Fitting a helical minibinder to Thoeris ThsB

A protein surface that mixes aromatic rings, methionine and charged side chains poses an awkward problem: a binder has to cover the greasy parts without stranding polar groups away from water. The surface here belonged to the bacterial Thoeris protein ThsB, a TIR-like domain-containing protein, and the binder was a 69-residue minibinder that faced it with helices 2 and 3.

Target sequence: MITKKRAFISFDIDHDEYVKKMLVGQAKFPDSPFEFKDNSVKEHLTGDWKEKVRRRMDNVDIVIVLCGTQTHTASGVAAELTIAKGKGKPYFLLTAYPDKSCTKPKSASTSDKAYKWTWDNLKKLIDGAR

Starting binder: SIEAILRAVPPSIIKLALEAVAQARRKLRSSARRARGGSRKAAKDAIIYRDVLLEDIRGFIEEARRRMQ

Computed backbone of the complex, before any changes:
């Protein structure tokens, strides 16, 4: 029996929302190793959004960071990755676009590799392969 | 029009959408084949893959429309 991992998806909302929607679509596949429940910020964020993020991360098993072309400027993504690191949450970075130079959030360390987004890689990364 | 989409939507978004649609279609096709062979699980899976395929297509149309505004 394969238990699906509960995932938090961190992404640059100003540039990469469509890419995030595609990843959510993959999560819906019956053979997906992860699930994404809509923990969206459709409730308008207040000044306590980081605390809401911390609570959401208490309820997930893994954090997926989508890296687009401007993710290095996305302070929200940098903060979310910092929170994940502080909580000891497993995480990995995925490059969002196969034919573009993608960037990492500012809080990524030099050891944080951004992996090519393929179905095979996604399955391995969810299982902890690095 | 197709020309308007090509002007408004970056090639990287078009490629991503095409890859997503192709993946969902391949999974649908495989599940539909197994469902014709009698698998009830494959029949249920095919419905889900079809729904994801349609969501991917609709999602691209919505994104293209947003960019053309």
């Amino acid at each position: 029996m394969i238990t699906k991992k509960r995932a938090f998806i961190s992404f640059d909302i100003d540039h990469d929302e469509y890419v995030k929607k595609m990843l959510v679509g993959q999560a819906k596949f019956p053979d997906s190793p992860f699930e994404f429940k809509d923990n969206s910020v459709k409730e308008h964020l207040t000044g306590d959004w980081k605390e809401k993020v911390r609570r959401r991360m208490d309820n997930v098993d893994i954090v997926i960071v989508l890296c687009g072309t401007q993710t290095h400027t996305a302070s929200g993504v940098a903060a979310e990755l910092t929170i994940a690191k502080g909580k000891g949450k497993p995480y990995f970075l995925l490059t969002a676009y196969p034919d573009k130079s993608c960037t990492k959030p500012k809080s990524a360390s030099t050891s944080d590799k951004a992996y090519k987004w393929t179905w095979d890689n996604l399955k391995k990364l969810i299982d902890g392969a690095r | 029009s197709i020309e308007a989409i090509l002007r408004a939507v970056p090639p990287s978004i078009i490629k991503l959408a095409l890859e997503a649609v192709a993946q969902a279609r391949r999974k649908l096709r495989s599940s539909a084949r197994r469902a014709r062979g009698g698998s009830r699980k494959a029949a249920k899976d095919a419905i889900i893959y079809r729904d994801v395929l349609l969501e991917d297509i609709r999602g691209f149309i919505e994104e293209a429309r947003r960019r053309m505004q």

The structures were predictions, and the verdicts on binding were computed from them, not measured. Each trial made one binder edit to the baseline, meaning the best design so far.

Trial 1 was E19W, on helix 2, where the glutamate had no steady target contact. The edit likely made the binder looser than the baseline. The tryptophan lay against target Q26 and W117, while binder K15 traded its contact with target P98 for a salt bridge to D99. These added contacts did not explain the loss.

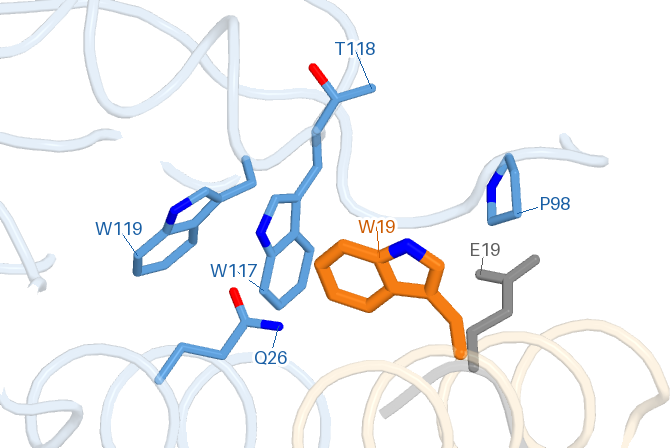
E19W, with the old side chain gray, the new one orange, and target residues including Q26, P98 and W117 blue. In every panel, a dashed line is a polar contact in that particular model; the description keeps to bonds found in a majority of the models.

Trial 2, K27M, replaced a helix 2 lysine that rested on target F29 and W119 and formed a salt bridge with D31. The baseline was predicted to remain by far the better binder. The variant could not be placed reliably. Methionine kept a long, greasy chain but dropped the charge, suggesting that the salt bridge mattered.

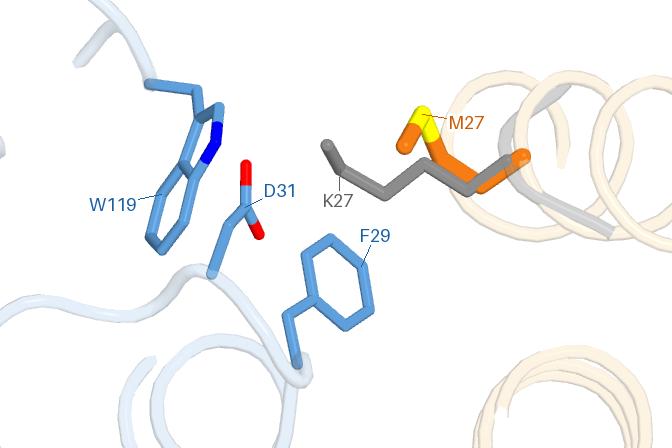
K27M beside target F29, D31 and W119.

Trial 3, I48R, changed a helix 3 residue lying against target P30. It left an about equally good binder in the prediction and was not kept. Arginine still touched P30, probably using its hydrocarbon stem in place of the isoleucine.

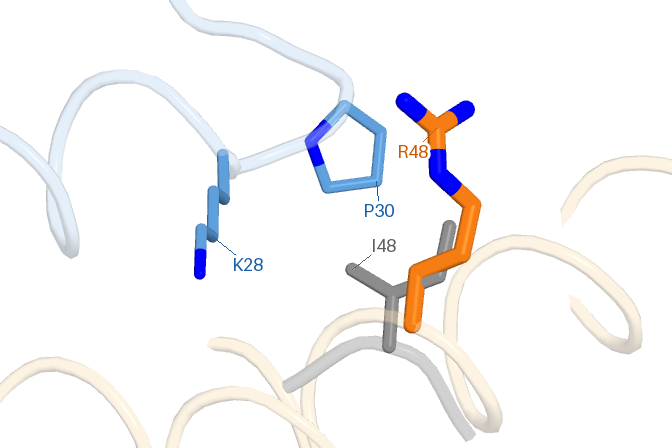
I48R with target K28 and P30.

Trial 4 was V21I, at a helix 2 position with no consistent target contact. Against the baseline, the variant roughly tied on predicted affinity and was set aside. Isoleucine found no partner either, so its extra carbon presumably added nothing.

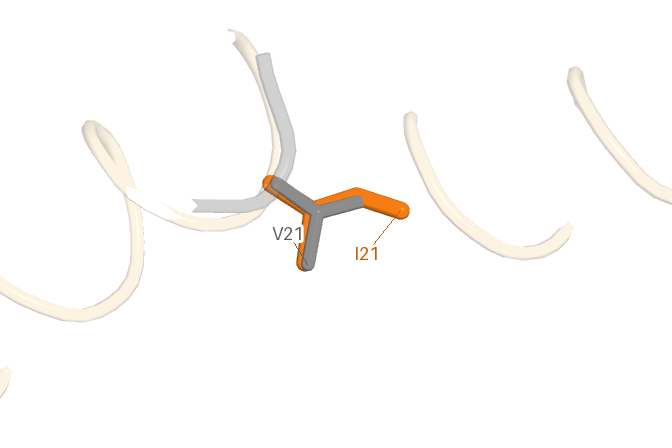
V21I, with no target residue near enough to draw.

Trial 5, E55R, reversed the charge of a helix 3 glutamate paired with target K28. This likely made the binder much looser. No dependable binding arrangement emerged, plausibly because an attraction to the lysine had become a repulsion.

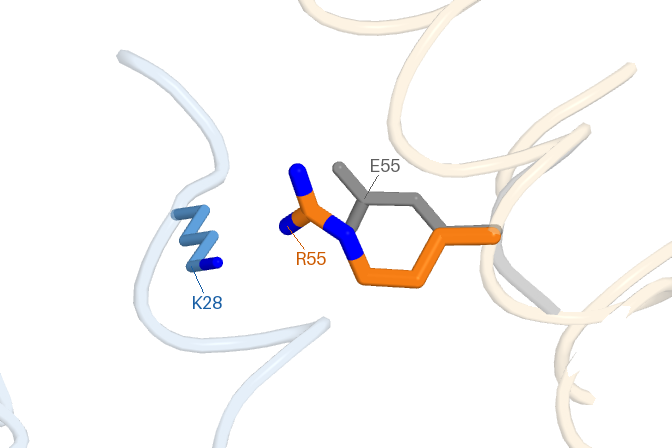
E55R next to target K28.

Trial 6, I48Y, returned to the isoleucine on target P30. The baseline was expected to bind far better, and the variant's placement was uncertain. Since arginine had been tolerated, the trouble was probably the broad, rigid ring rather than length alone.

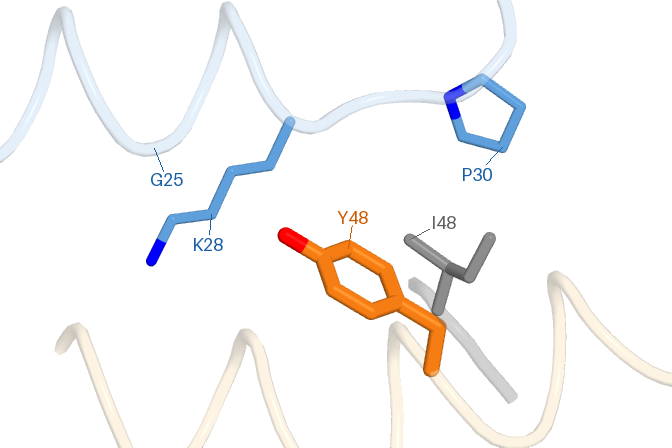
I48Y laid onto the earlier pose, with target G25, K28 and P30.

Trial 7, G59L, added a side chain where a helix 3 glycine only grazed target Y18. It left a stronger predicted binder, which became the baseline. Leucine nestled against target K21 and M22, apparently filling vacant space with nonpolar surface. It also favors a helix more than glycine does, which may have helped.

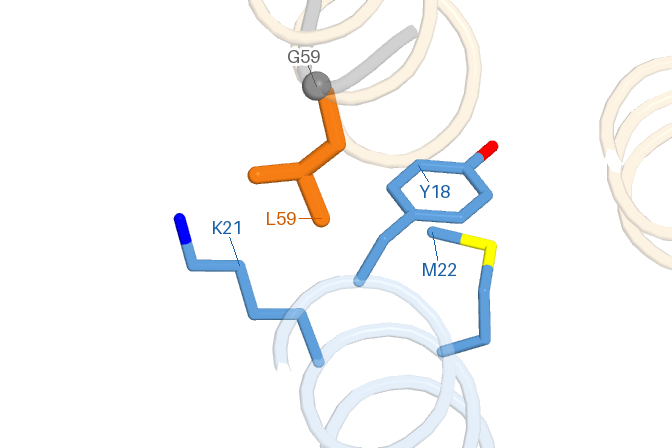
G59L among target Y18, K21 and M22.

Trial 8, V52M, lengthened a helix 3 side chain that sat on target F29. Against the new baseline, the variant lost heavily on computed affinity. It had no convincing docked position, perhaps because methionine overfilled a space suited to compact valine.

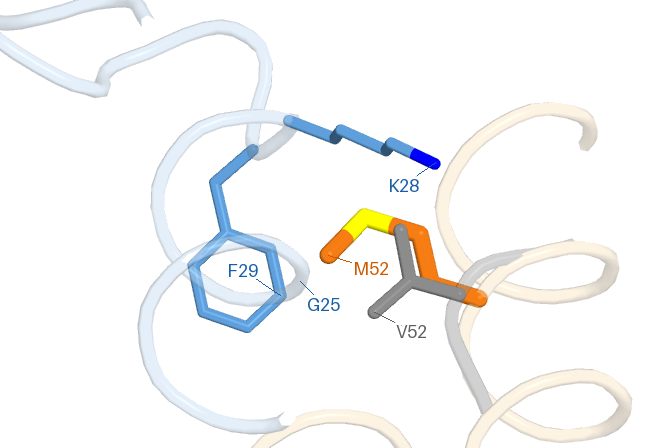
V52M with target G25, K28 and F29.

Trial 9, L16E, replaced a helix 2 leucine surrounded by target Y18, V19, M22 and W117. The edit likely loosened binding greatly. No trustworthy complex resulted, consistent with the cost of pulling a carboxylate out of water into a hydrophobic patch.

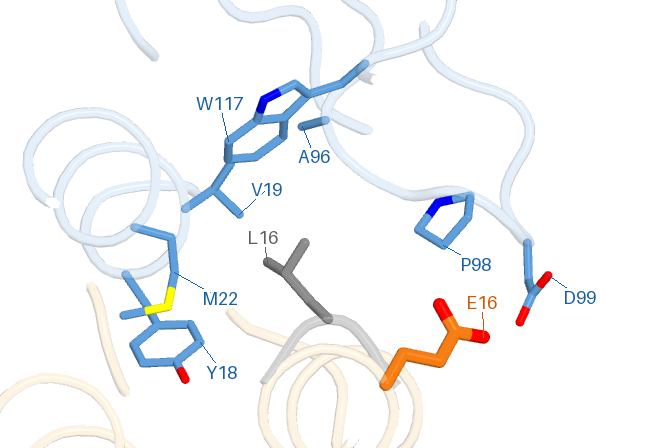
L16E overlaid on the earlier pose, with target residues including Y18, V19, M22 and W117.

Trial 10, F60R, changed a helix 3 phenylalanine that only brushed target Y18. The prediction left the baseline far ahead as a binder, and the variant's position was unresolved. So light a contact did not explain this, though the ring may have supported the binder's own fold.

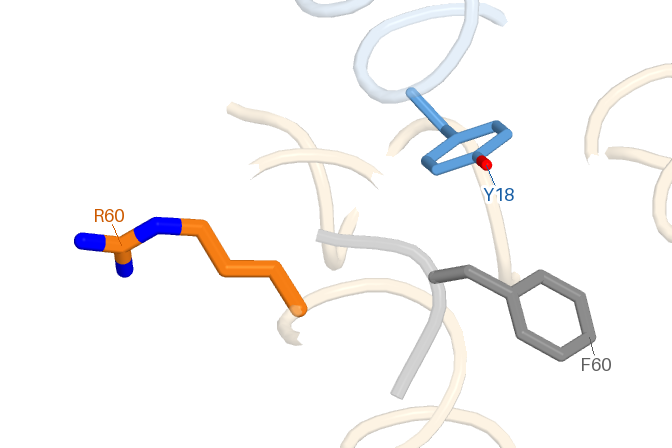
F60R placed on the earlier pose, near target Y18.

Trial 11, Y49N, removed a helix 3 tyrosine that covered target F29 and P30 and hydrogen-bonded to D31. It left a much weaker binder in the model, with no settled placement. Asparagine can hydrogen-bond too, but probably lacked both the reach and the ring surface for this job.

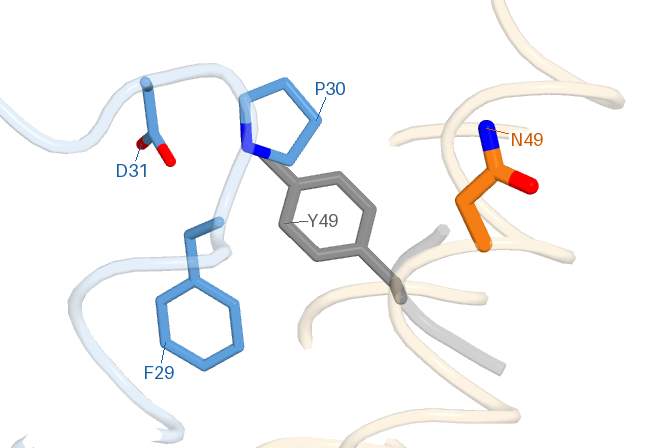
Y49N superimposed on the earlier pose, with target F29, P30 and D31.

Trial 12, A24Q, enlarged a helix 2 alanine tucked against target F29. The variant lost to the baseline by a wide margin on predicted affinity. Its contacts could not be assigned, but there was probably too little room for a longer, polar side chain.

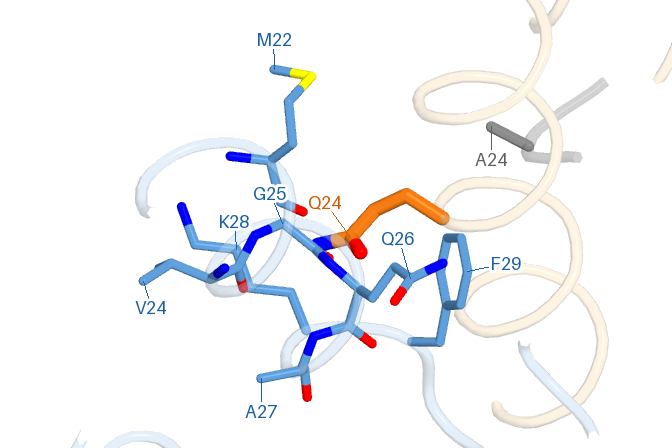
A24Q laid onto the earlier pose, with target residues including G25, Q26 and F29.

Trial 13, D45P, replaced a helix 3 aspartate adjoining target P30. It likely made the binder far looser, and no clear binding mode appeared. Proline lacks the backbone NH used in helical hydrogen bonds, so it may have distorted this stretch.

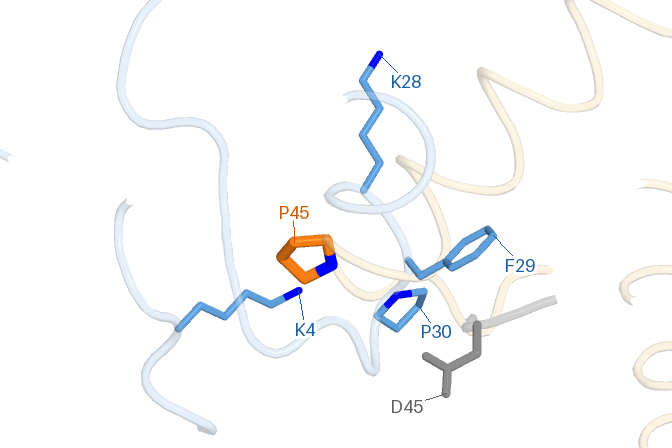
D45P overlaid on the earlier pose, with target K4, K28, F29 and P30.

Trial 14, Q23N, shortened a helix 2 glutamine that hydrogen-bonded to target Q26 and leaned on F29 and W119. The baseline was predicted to stay the better binder. Asparagine merely skimmed Q26 and F29, suggesting that the same amide on a shorter stem could not reach its partner.

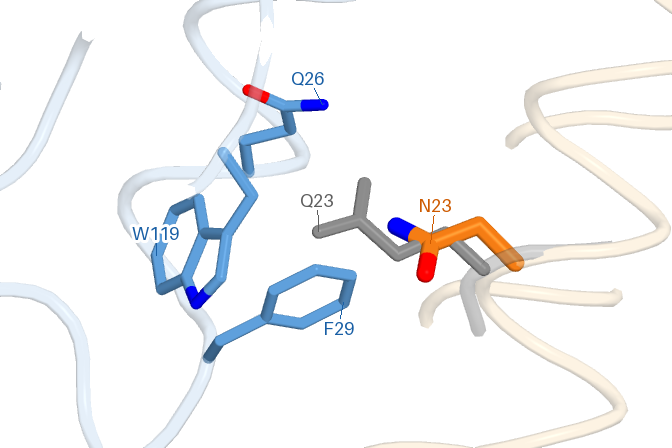
Q23N beside target Q26, F29 and W119.

Trial 15, E63R, swapped a helix 3 glutamate that lay against target Y18. It left a far weaker predicted binder with no reliable orientation. Repulsion from nearby target K21 was one possible cause, although the glutamate had shown no salt bridge to it.

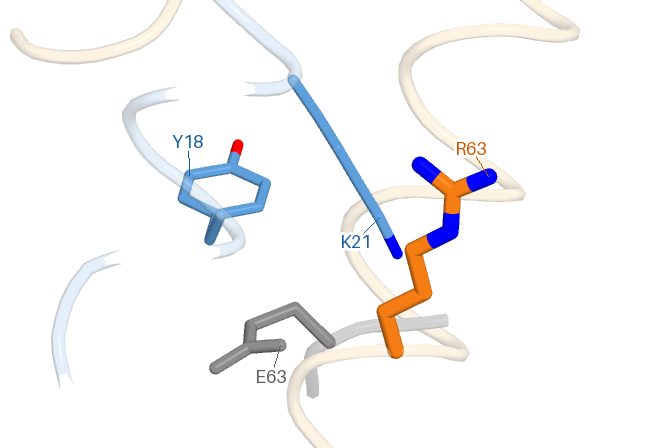
E63R placed on the earlier pose, with target Y18 and K21.

Trial 16, E19K, revisited a helix 2 glutamate, which in this baseline just grazed target P98. The variant won on predicted affinity and became the baseline, retaining G59L. Lysine hydrogen-bonded to the backbone of target W117, while binder K15 lost its P98 contact. Tryptophan had also removed the negative charge, so the benefit more plausibly came from a flexible, positive donor reaching a backbone carbonyl.

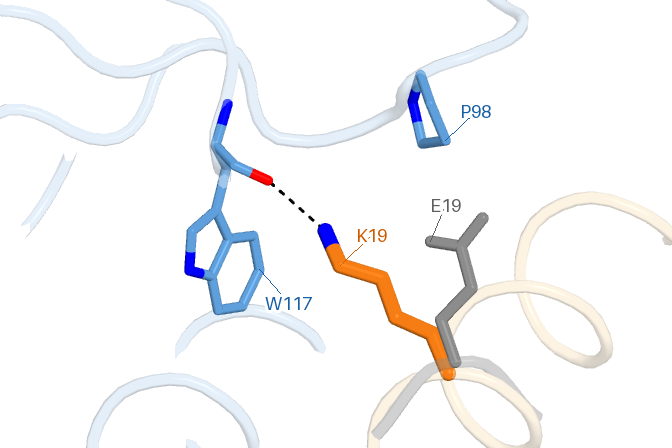
E19K with target P98 and W117.

Trial 17, D56Y, replaced a helix 3 aspartate that by then scarcely met target M22. The edit likely made the binder tighter than the baseline, and it was kept. Tyrosine lay over target M22 and G25 and hydrogen-bonded to the backbone of M22 and Q26. Glycine's lack of a side chain probably let the ring approach the target helix closely.

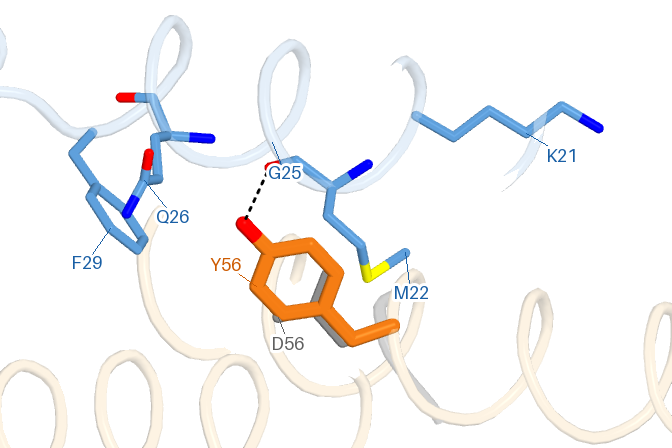
D56Y among target K21, M22, G25, Q26 and F29.

The best design overall carried G59L, E19K and D56Y. It was predicted to bind far better than the start, with a confidently modelled interface.

Final binder: SIEAILRAVPPSIIKLALKAVAQARRKLRSSARRARGGSRKAAKDAIIYRDVLLEYIRLFIEEARRRMQ

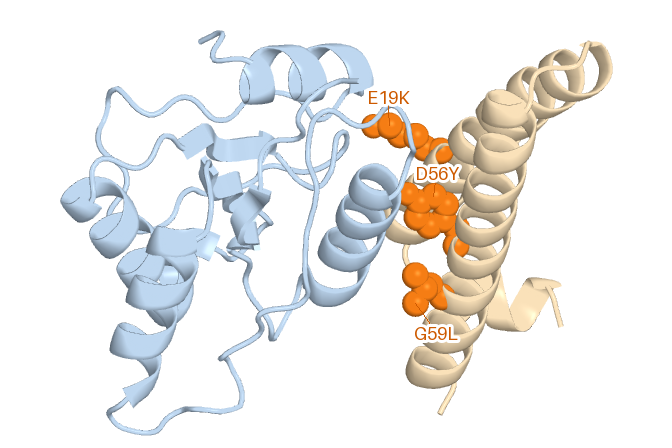
The final complex, with the target pale blue, the binder pale orange, and the side chains changed by E19K, D56Y and G59L as orange spheres.

Taken together, the predictions favored a close fit around the target's F29, P30 and D31 loop. On the binder, that meant a long positive side chain at 27, a hydrogen-bonding ring at 49, glutamine's reach at 23, and compact residues at 24 and 52. Along the target helix bearing M22, they favored leucine at binder positions 16 and 59 and tyrosine at 56, although L16 rested on target Y97 in the final model. Lysine at binder position 19 supplied a donor for the backbone of target W117.

The predictions argued against arginine at binder positions 55, 60 and 63, even though the E55 salt bridge was not among the final contacts. They also disfavored a carboxylate at 16, proline at 45, and large rings at 19 and 48. The edits they rewarded were all at positions that had hardly reached the target, where a new side chain added packing or a backbone hydrogen bond while the grip on the loop stayed intact.